Minibinder variants against a universal stress protein

The binder covers an exposed strand of a universal stress protein from Pseudomonadota, along with the helices and loops on either side. This surface is mostly hydrophobic in the middle, with several arginines and a glutamate around the rim. The structures here are computed models, so every effect on binding is a prediction and none is measured.

Target sequence: MYRRILVPVDGSAAASQGLDEAIELASNLKARLRLVHVVEPIVMMPAEAMAGAVIELAEGIRQAGSELLKECEQQVAKAGVEVDRALIEALGRSAGECVVKEAEEAKADLIVCGTHGRRGVRRLLMGSDAEYIVRRAPVPVLLVRHRPSAAAEAA

Starting binder, 64 residues: MSKYEGIEVYDLKNGKYESLDDALKKGKVKGVEKFDDDLLIIEFPDDSAIVFVKELKKALIKVN

In silico complex, binder last:
Amino acid sequence: MYRRILVPVDGSAAASQGLDEAIELASNLKARLRLVHVVEPIVMMPAEAMAGAVIELAEGIRQAGSELLKECEQQVAKAGVEVDRALIEALGRSAGECVVKEAEEAKADLIVCGTHGRRGVRRLLMGSDAEYIVRRAPVPVLLVRHRPSAAAEAA
Amino acid sequence: MSKYEGIEVYDLKNGKYESLDDALKKGKVKGVEKFDDDLLIIEFPDDSAIVFVKELKKALIKVN
Repeated sequence: MYRRILVPVDGSAAASQGLDEAIELASNLKARLRLVHVVEPIVMMPAEAMAGAVIELAEGIRQAGSELLKECEQQVAKAGVEVDRALIEALGRSAGECVVKEAEEAKADLIVCGTHGRRGVRRLLMGSDAEYIVRRAPVPVLLVRHRPSAAAEAA
Repeated sequence: MSKYEGIEVYDLKNGKYESLDDALKKGKVKGVEKFDDDLLIIEFPDDSAIVFVKELKKALIKVN
């Protein structure tokens, strides 16, 4: 039975549907959620004045990620589900690698990912991070397919 | 004969485990596919899916 569920979030509609599913699942299982968001702060150093702008941009990226996590955490808490969060700086690793490492370190027993797909789950339709997580995670991965409208899929 | 002996799914509505074979027969699981050599995909009617290594004998699945 799953007790510690890791949920990557990134502000996308797919991730939002994954979080909604994770909340329902955790509520039924009385499990806790750990929300993770991976950022890669921009590192560019063209000039002293532009170096200041790069530092400010990198801080803005961290702040936006922290705010996203806080909003998601509040959503989970409102549903009565135990929750914590982690902002992870990738430091050259992929987001998928960061997620798998965090699942191991937090001793998660399930990962819930939102993903884009047409019908069912196909490896060709997963993004590279989702495919990495599915193949490398030491625990089961629940993939939640984001279902855009039929008009949007036709485009 | 049981195709998925030892694999169980959790019925969230009833709060019980049942065999994957039974869940398939009852339509609580939409399908099961092999994904590469050692991964199993259990697909649900809402188009969500759980992926796990086949040597893990229990999959928690949000059925119903």

At the start, the binder's fifth strand pairs with that exposed strand: Ala49 and Val51 make backbone hydrogen bonds with target Leu143 and Val141. Each design below mutates the incumbent, meaning the best binder so far.

Here's what p.Asp47Glu and p.Leu60Phe do to this binder: they leave predicted affinity about unchanged. On the fifth strand, Asp47 forms salt bridges with target Arg145 and Arg147, while the longer glutamate keeps only the first. On the sixth, phenylalanine still lies against target Tyr2 and Leu25, but gives up leucine's contact with Leu29 and its backbone hydrogen bond to Tyr2. These losses seem tolerable, and the start remains the incumbent.

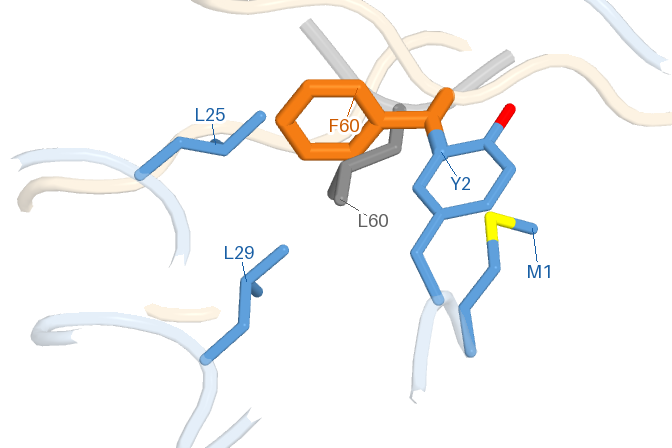
p.Leu60Phe beside target Met1, Tyr2, Leu25 and Leu29, with the old side chain gray, the new one orange and target residues blue. Here and below, any dashes link polar atoms that lie close in one sampled model; some don't hold up in repeat predictions, and the text doesn't count them.

The pair p.Leu12Val and p.Asp47Thr is worth a look, because it greatly impairs predicted binding. Binder Leu12 reaches from a loop to target Leu25, Asn28 and Leu29. Valine is shorter, and threonine lacks the charge behind Asp47's salt bridges. Either could matter, but the design has no reliable placement on the target, so its contacts cannot be read.

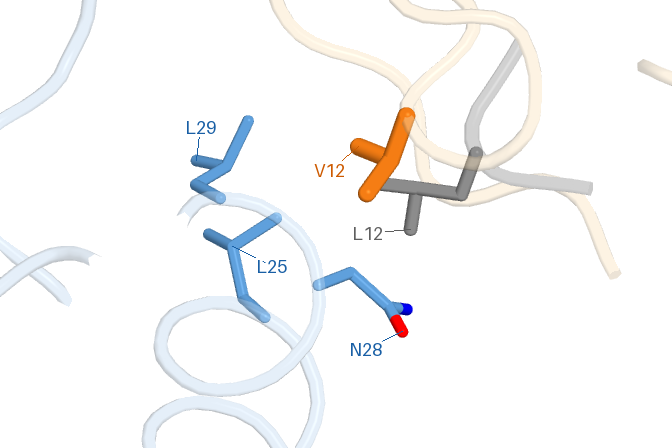
p.Leu12Val near target Leu25, Asn28 and Leu29.

Compared with the incumbent, p.Glu33Trp with p.Glu43His produces looser modeled binding. Both glutamates, on the binder's third and fourth strands, only graze target Val121, and Glu33 also brushes target Arg122. Removing two negative charges near an arginine-bearing loop may be costly, though the new pose is too uncertain to show a cause.

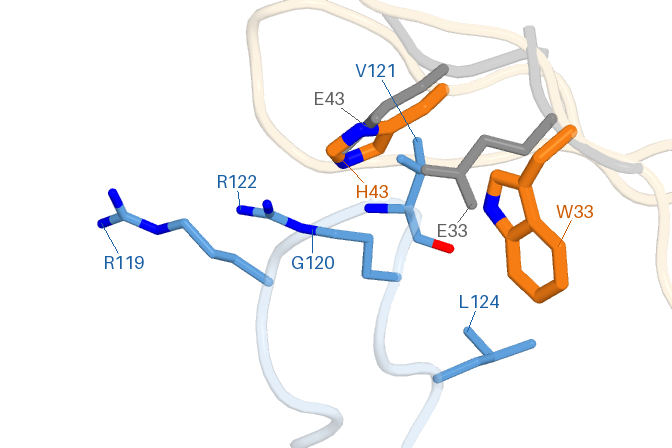
p.Glu33Trp and p.Glu43His by the target loop from Arg119 to Leu124.

Here's what p.Ala49Leu and p.Val53Arg do: they raise predicted affinity by a wide margin. Both sit on the pairing strand. Leu49 keeps alanine's backbone bond and adds packing against target Leu124 and Leu143. Val53 has no stable partner, whereas the long arginine donates a hydrogen bond to the backbone of target Arg135. Either gain could contribute, and both mutations pass into the new incumbent.

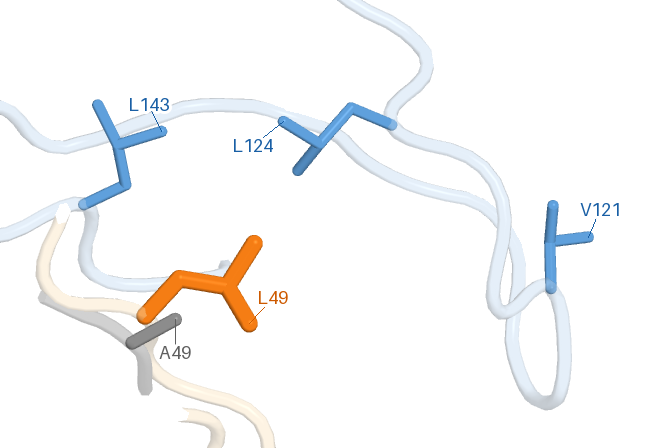
p.Ala49Leu with target Val121, Leu124 and Leu143.

The design with p.Arg53Val and p.Leu60Tyr merits attention, because it sharply weakens computed binding. Valine cannot make arginine's bond to target Arg135. Tyr60 keeps leucine's contact with target Tyr2, adding a backbone hydrogen bond there and a contact with Met1. However, the binder shifts: its Leu49 stops packing against target Leu143, and its Ile50 and Phe52 leave target Pro140. The disturbed central packing plausibly outweighs the local gains.

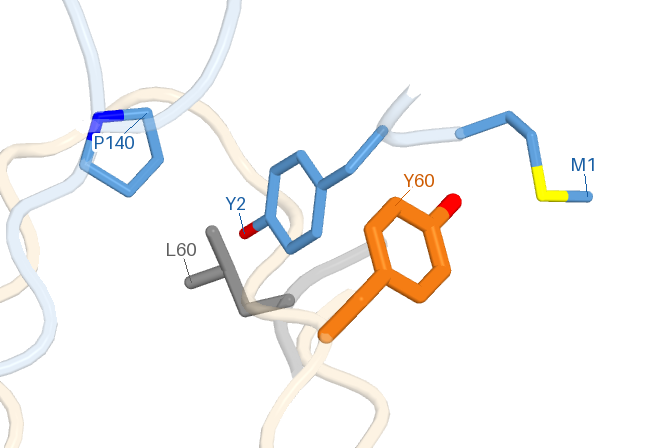
p.Leu60Tyr with target Met1, Tyr2 and Pro140.

Set against the incumbent, p.Leu39Asp with p.Leu60Met produces much looser predicted binding. On the fourth strand, Leu39 lightly touches target Val134 and Arg135, while aspartate holds no lasting contact. Met60 retains target Tyr2 and adds a backbone bond to it, plus packing on Leu29. Binder Arg53 also gains a bond to the backbone of target Ala137. The contacts do not explain the drop, though a carboxylate beside hydrophobic surface may be costly to desolvate.

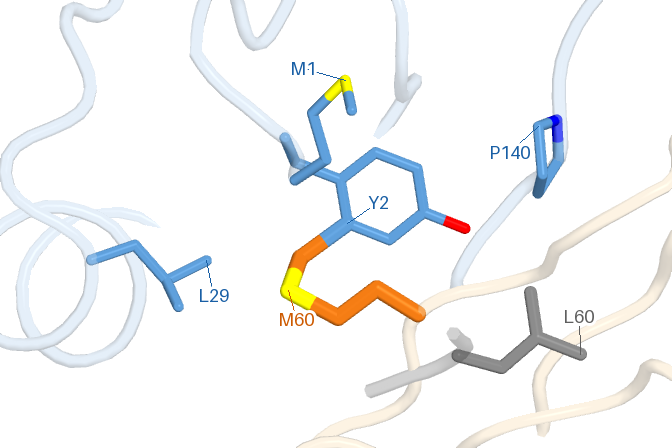
p.Leu60Met among target Met1, Tyr2, Leu29 and Pro140.

Here's what p.Leu49Ala and p.Leu56Ile do: they keep expected affinity about level. Ala49 preserves the backbone pairing but trades packing on target Leu124 and Leu143 for Val121. In a binder loop, Ile56 rests on target Pro140 as leucine does. Binder Tyr10 and Ile41 pick up target Met1 and Val121, respectively. A large side chain at 49 therefore looks dispensable, although the incumbent stays as it is.

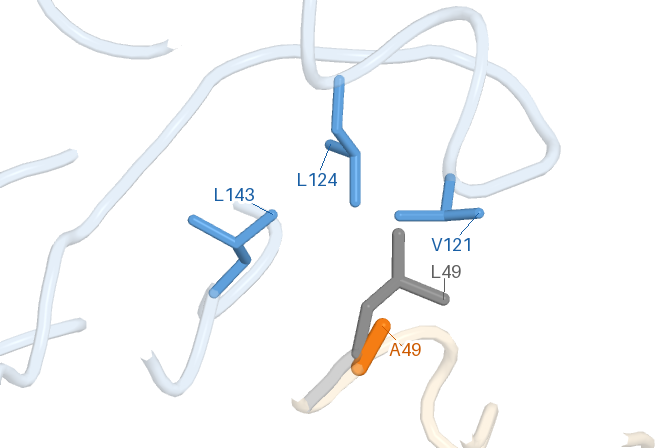
p.Leu49Ala facing target Val121, Leu124 and Leu143.

The combination of p.Leu39Ile and p.Ser48Tyr is worth noting, because it strongly impairs modeled binding. Ile39 turns a glancing contact with target Arg135 into packing. Ser48 only skims the target strand, whereas tyrosine lies against target Glu21 and Val144 and hydrogen bonds to the glutamate. Other contacts also form, but binder Ile50 loses target Pro140. One possible reading is that the bulky ring unsettles the pairing strand.

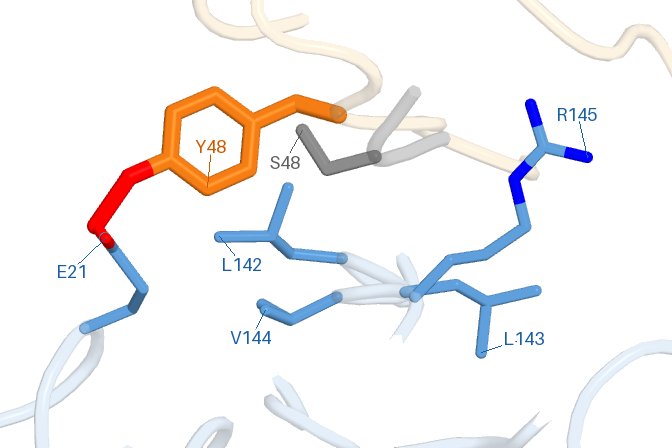
p.Ser48Tyr with target Glu21 and Leu142 through Arg145.

Relative to the incumbent, p.Leu39Lys with p.Ile41Ala produces tighter predicted binding. Where leucine makes only slight contact, Lys39 lies along target Arg135 and hydrogen bonds to its backbone, a role suited to a long chain with an amine tip. Binder Arg53 loses its own bond to that residue. Nearby on the fourth strand, Ala41 gives up isoleucine's packing on target Leu124 and just grazes Val121. Their separate effects are unknown, and both mutations carry forward.

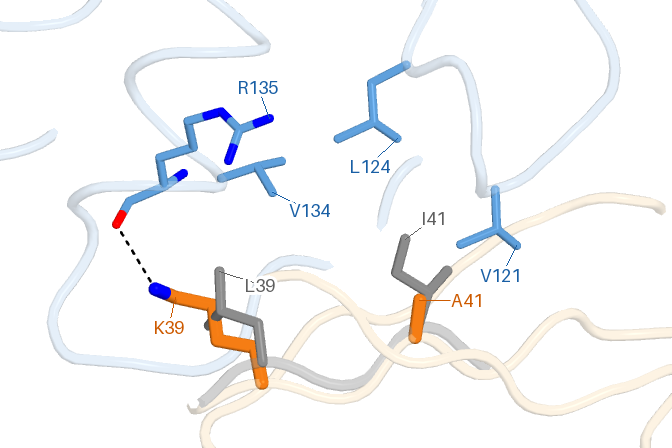
p.Leu39Lys and p.Ile41Ala with target Val121, Leu124, Val134 and Arg135.

Here's what p.Leu49Trp and p.Val51Met do to the new incumbent: they lower computed affinity. Both backbone pairings survive. Trp49 loses leucine's side-chain contact with target Leu143, while Met51 reaches that residue and keeps Val134. Binder Asp47 gains a salt bridge to target Arg119. The decline despite these additions suggests that this face of the strand has limited room for bulk.

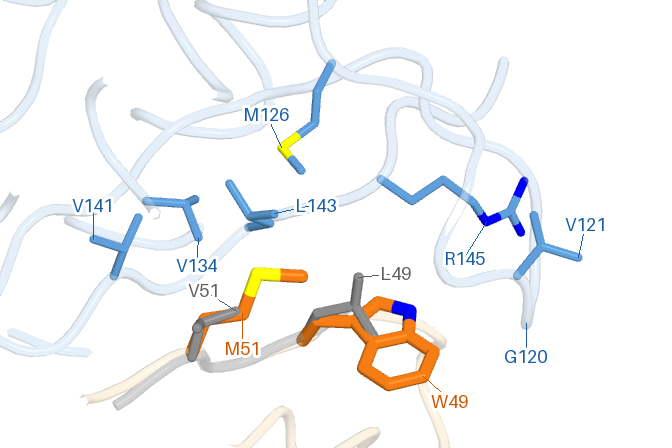
p.Leu49Trp and p.Val51Met near target Val121, Met126, Val134, Val141 and Leu143.

The pair p.Asp36Trp and p.Phe52Met deserves a look, because it weakens predicted binding. On the third strand, Asp36's salt bridge to target Arg135 gives way to tryptophan packing on Glu131, Val134 and Arg135, and binder Phe35 loses its contact with that arginine. Met52 meets target Pro140 as phenylalanine does. The cost may lie in the missing charge pair, or in losing an aromatic ring against proline.

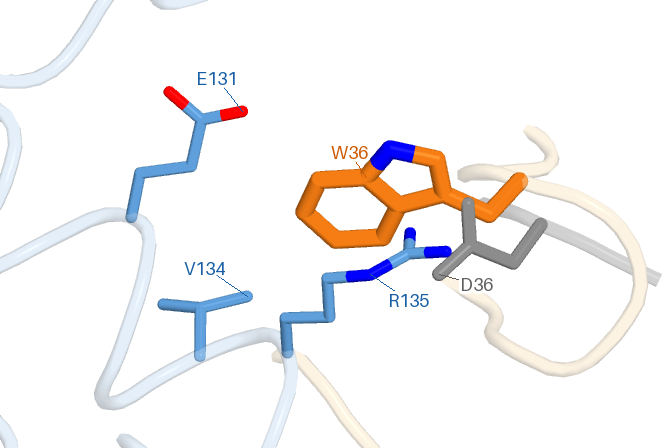
p.Asp36Trp beside target Glu131, Val134 and Arg135.

Compared with the incumbent, p.Glu43Pro with p.Leu49Ala produces tighter modeled binding. Glu43 has no consistent partner, and proline only brushes target Val121. Ala49 sheds leucine's packing on target Leu143 but keeps the backbone bond. The gains appear elsewhere: binder Tyr17 bonds to the backbone of target Met1, while binder Phe44 and Leu60 meet target Leu142 and Leu110, respectively. The pair may let the sheet settle more closely, and this design becomes the incumbent.

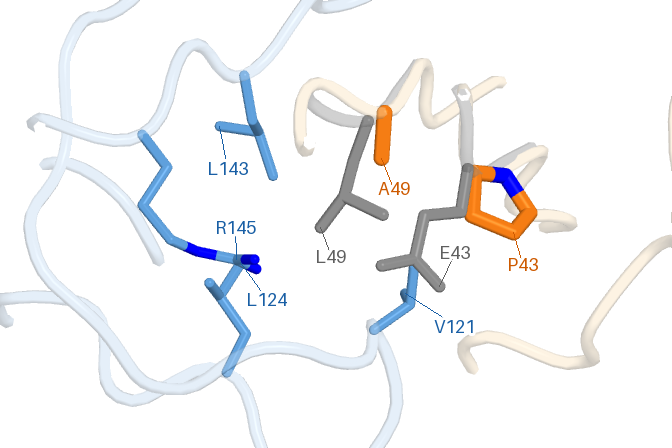
p.Leu49Ala and p.Glu43Pro with target Val121, Leu124, Leu143 and Arg145.

Here's what p.Ile50Phe and p.Val51Tyr do: they lower expected affinity. Both positions keep their partners in the middle of the interface, with Phe50 adding target Leu110 and Tyr51 adding target Leu143. Yet binder Tyr10 and Tyr17 lose their hold on target Met1, and binder Ala59 loses its backbone bond to target Tyr2. Two rings in the center may lever the binder away from the target's N-terminus.

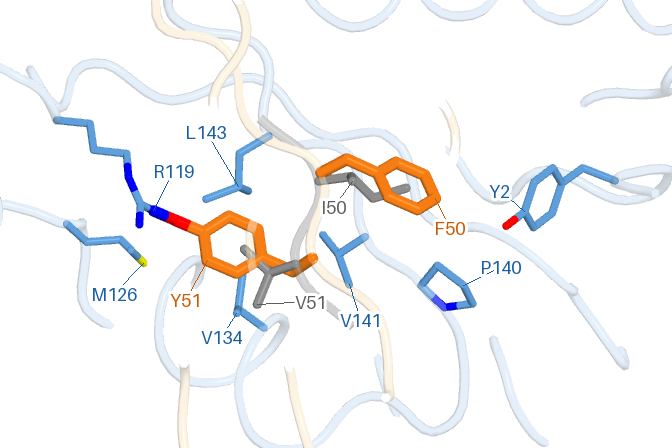
p.Val51Tyr and p.Ile50Phe among target Tyr2, Val134, Pro140, Val141 and Leu143.

The design with p.Leu12Gly and p.Pro43Ile is worth examining, because it impairs predicted binding. Glycine removes Leu12's packing on target Leu25 and Leu29, leaving a faint touch on Asn28, and Ile43 lacks proline's slight contact with target Val121. Binder Lys62 gains target Leu142, but binder Phe44 loses it, and the binder's Tyr10 and Tyr17 release target Met1. Reduced hydrophobic cover of the target helix is a likely contributor.

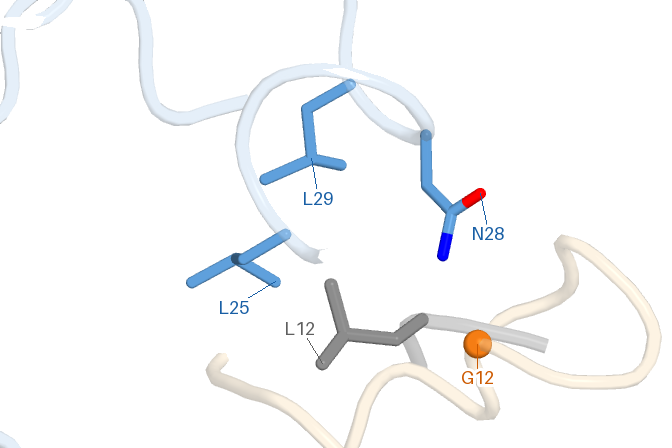
p.Leu12Gly opposite target Leu25, Asn28 and Leu29.

Against the incumbent, p.Asp47Gly with p.Arg53Lys produces roughly equivalent computed binding. Here Asp47 rests on target Arg145 without a salt bridge, and glycine scarcely reaches it. Arg53 only skirts target Arg136, Ala137 and Pro138, and lysine keeps the charge while skirting the last two. Neither original side chain seems to contribute much in this setting, and the incumbent stands.

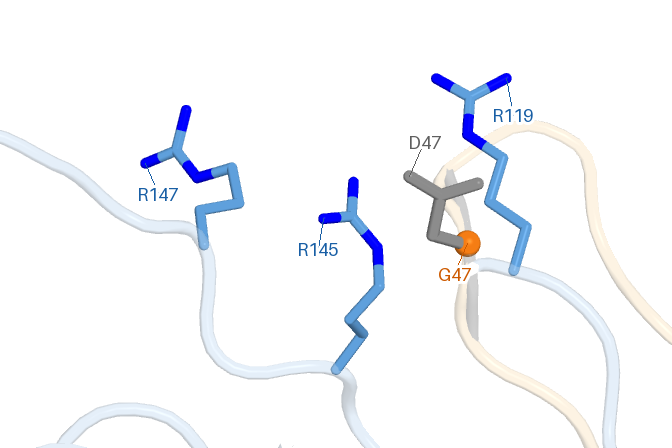
p.Asp47Gly with target Arg119, Arg145 and Arg147.

Here's what p.Ser48Thr and p.Lys62Ile do: they lower predicted affinity steeply. Thr48 firms up serine's light contact with target Val144. Near the binder's C-terminus, Ile62 exchanges lysine's salt bridge with target Glu21 for packing on Leu142. Binder Asp47 gains a backbone bond with target Arg145, but binder Tyr10 and Phe44 lose target Met1 and Leu142, respectively. The lost charge pair and crowding at 48 are both plausible causes.

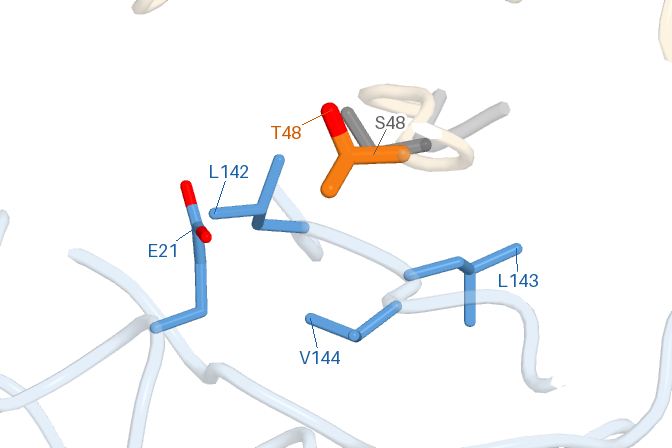
p.Ser48Thr beside target Glu21, Leu142, Leu143 and Val144.

The best design overall is the incumbent carrying p.Leu39Lys, p.Ile41Ala, p.Glu43Pro and p.Val53Arg, with position 49 back at its original alanine. It is predicted to bind far better than the start, and its interface is modeled with confidence.

Final binder: MSKYEGIEVYDLKNGKYESLDDALKKGKVKGVEKFDDDKLAIPFPDDSAIVFRKELKKALIKVN

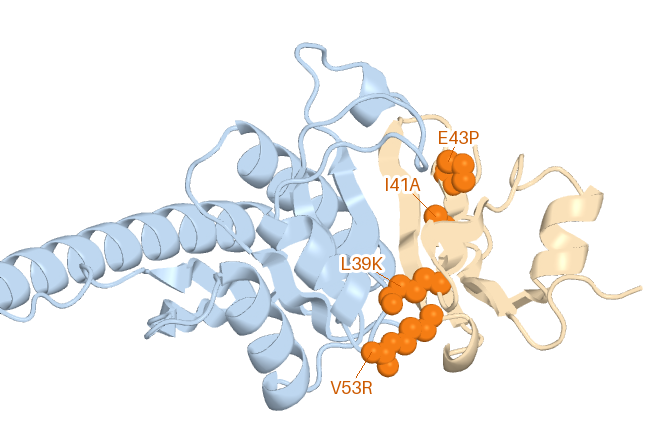
The whole final complex, with the target pale blue, the binder pale orange and side chains that differ from the start as orange spheres.

For this target, the predictions favor a binder strand that pairs with target Val141 and Leu143 through compact residues, alanine at 49 and valine at 51. Hydrophobic side chains surround that pairing. Binder Ile50, Phe52 and Leu56 cover target Pro140, binder Phe44 meets target Leu142, and binder Phe35 spans target Val121, Met126 and Val134. Binder Tyr10, Leu12 and Leu60 together cover the target's N-terminus and the helix bearing Leu25 and Leu29.

At the rim, the models favor an acid at binder 36 for target Arg135, a lysine at 62 for target Glu21, and a long hydrogen bond donor reaching the backbone of target Arg135, from either 39 or 53. Alanine at 41 and proline at 43 accompany improvements, while 47 appears fairly tolerant. Because mutations come in pairs, these individual preferences remain inferences. The predictions disfavor designs that shorten Leu12, put an acid at 39, enlarge Ser48, remove the salt bridges at 36 or 62, or crowd positions 49 to 51 with aromatic rings, even where the new side chain touches more of the target.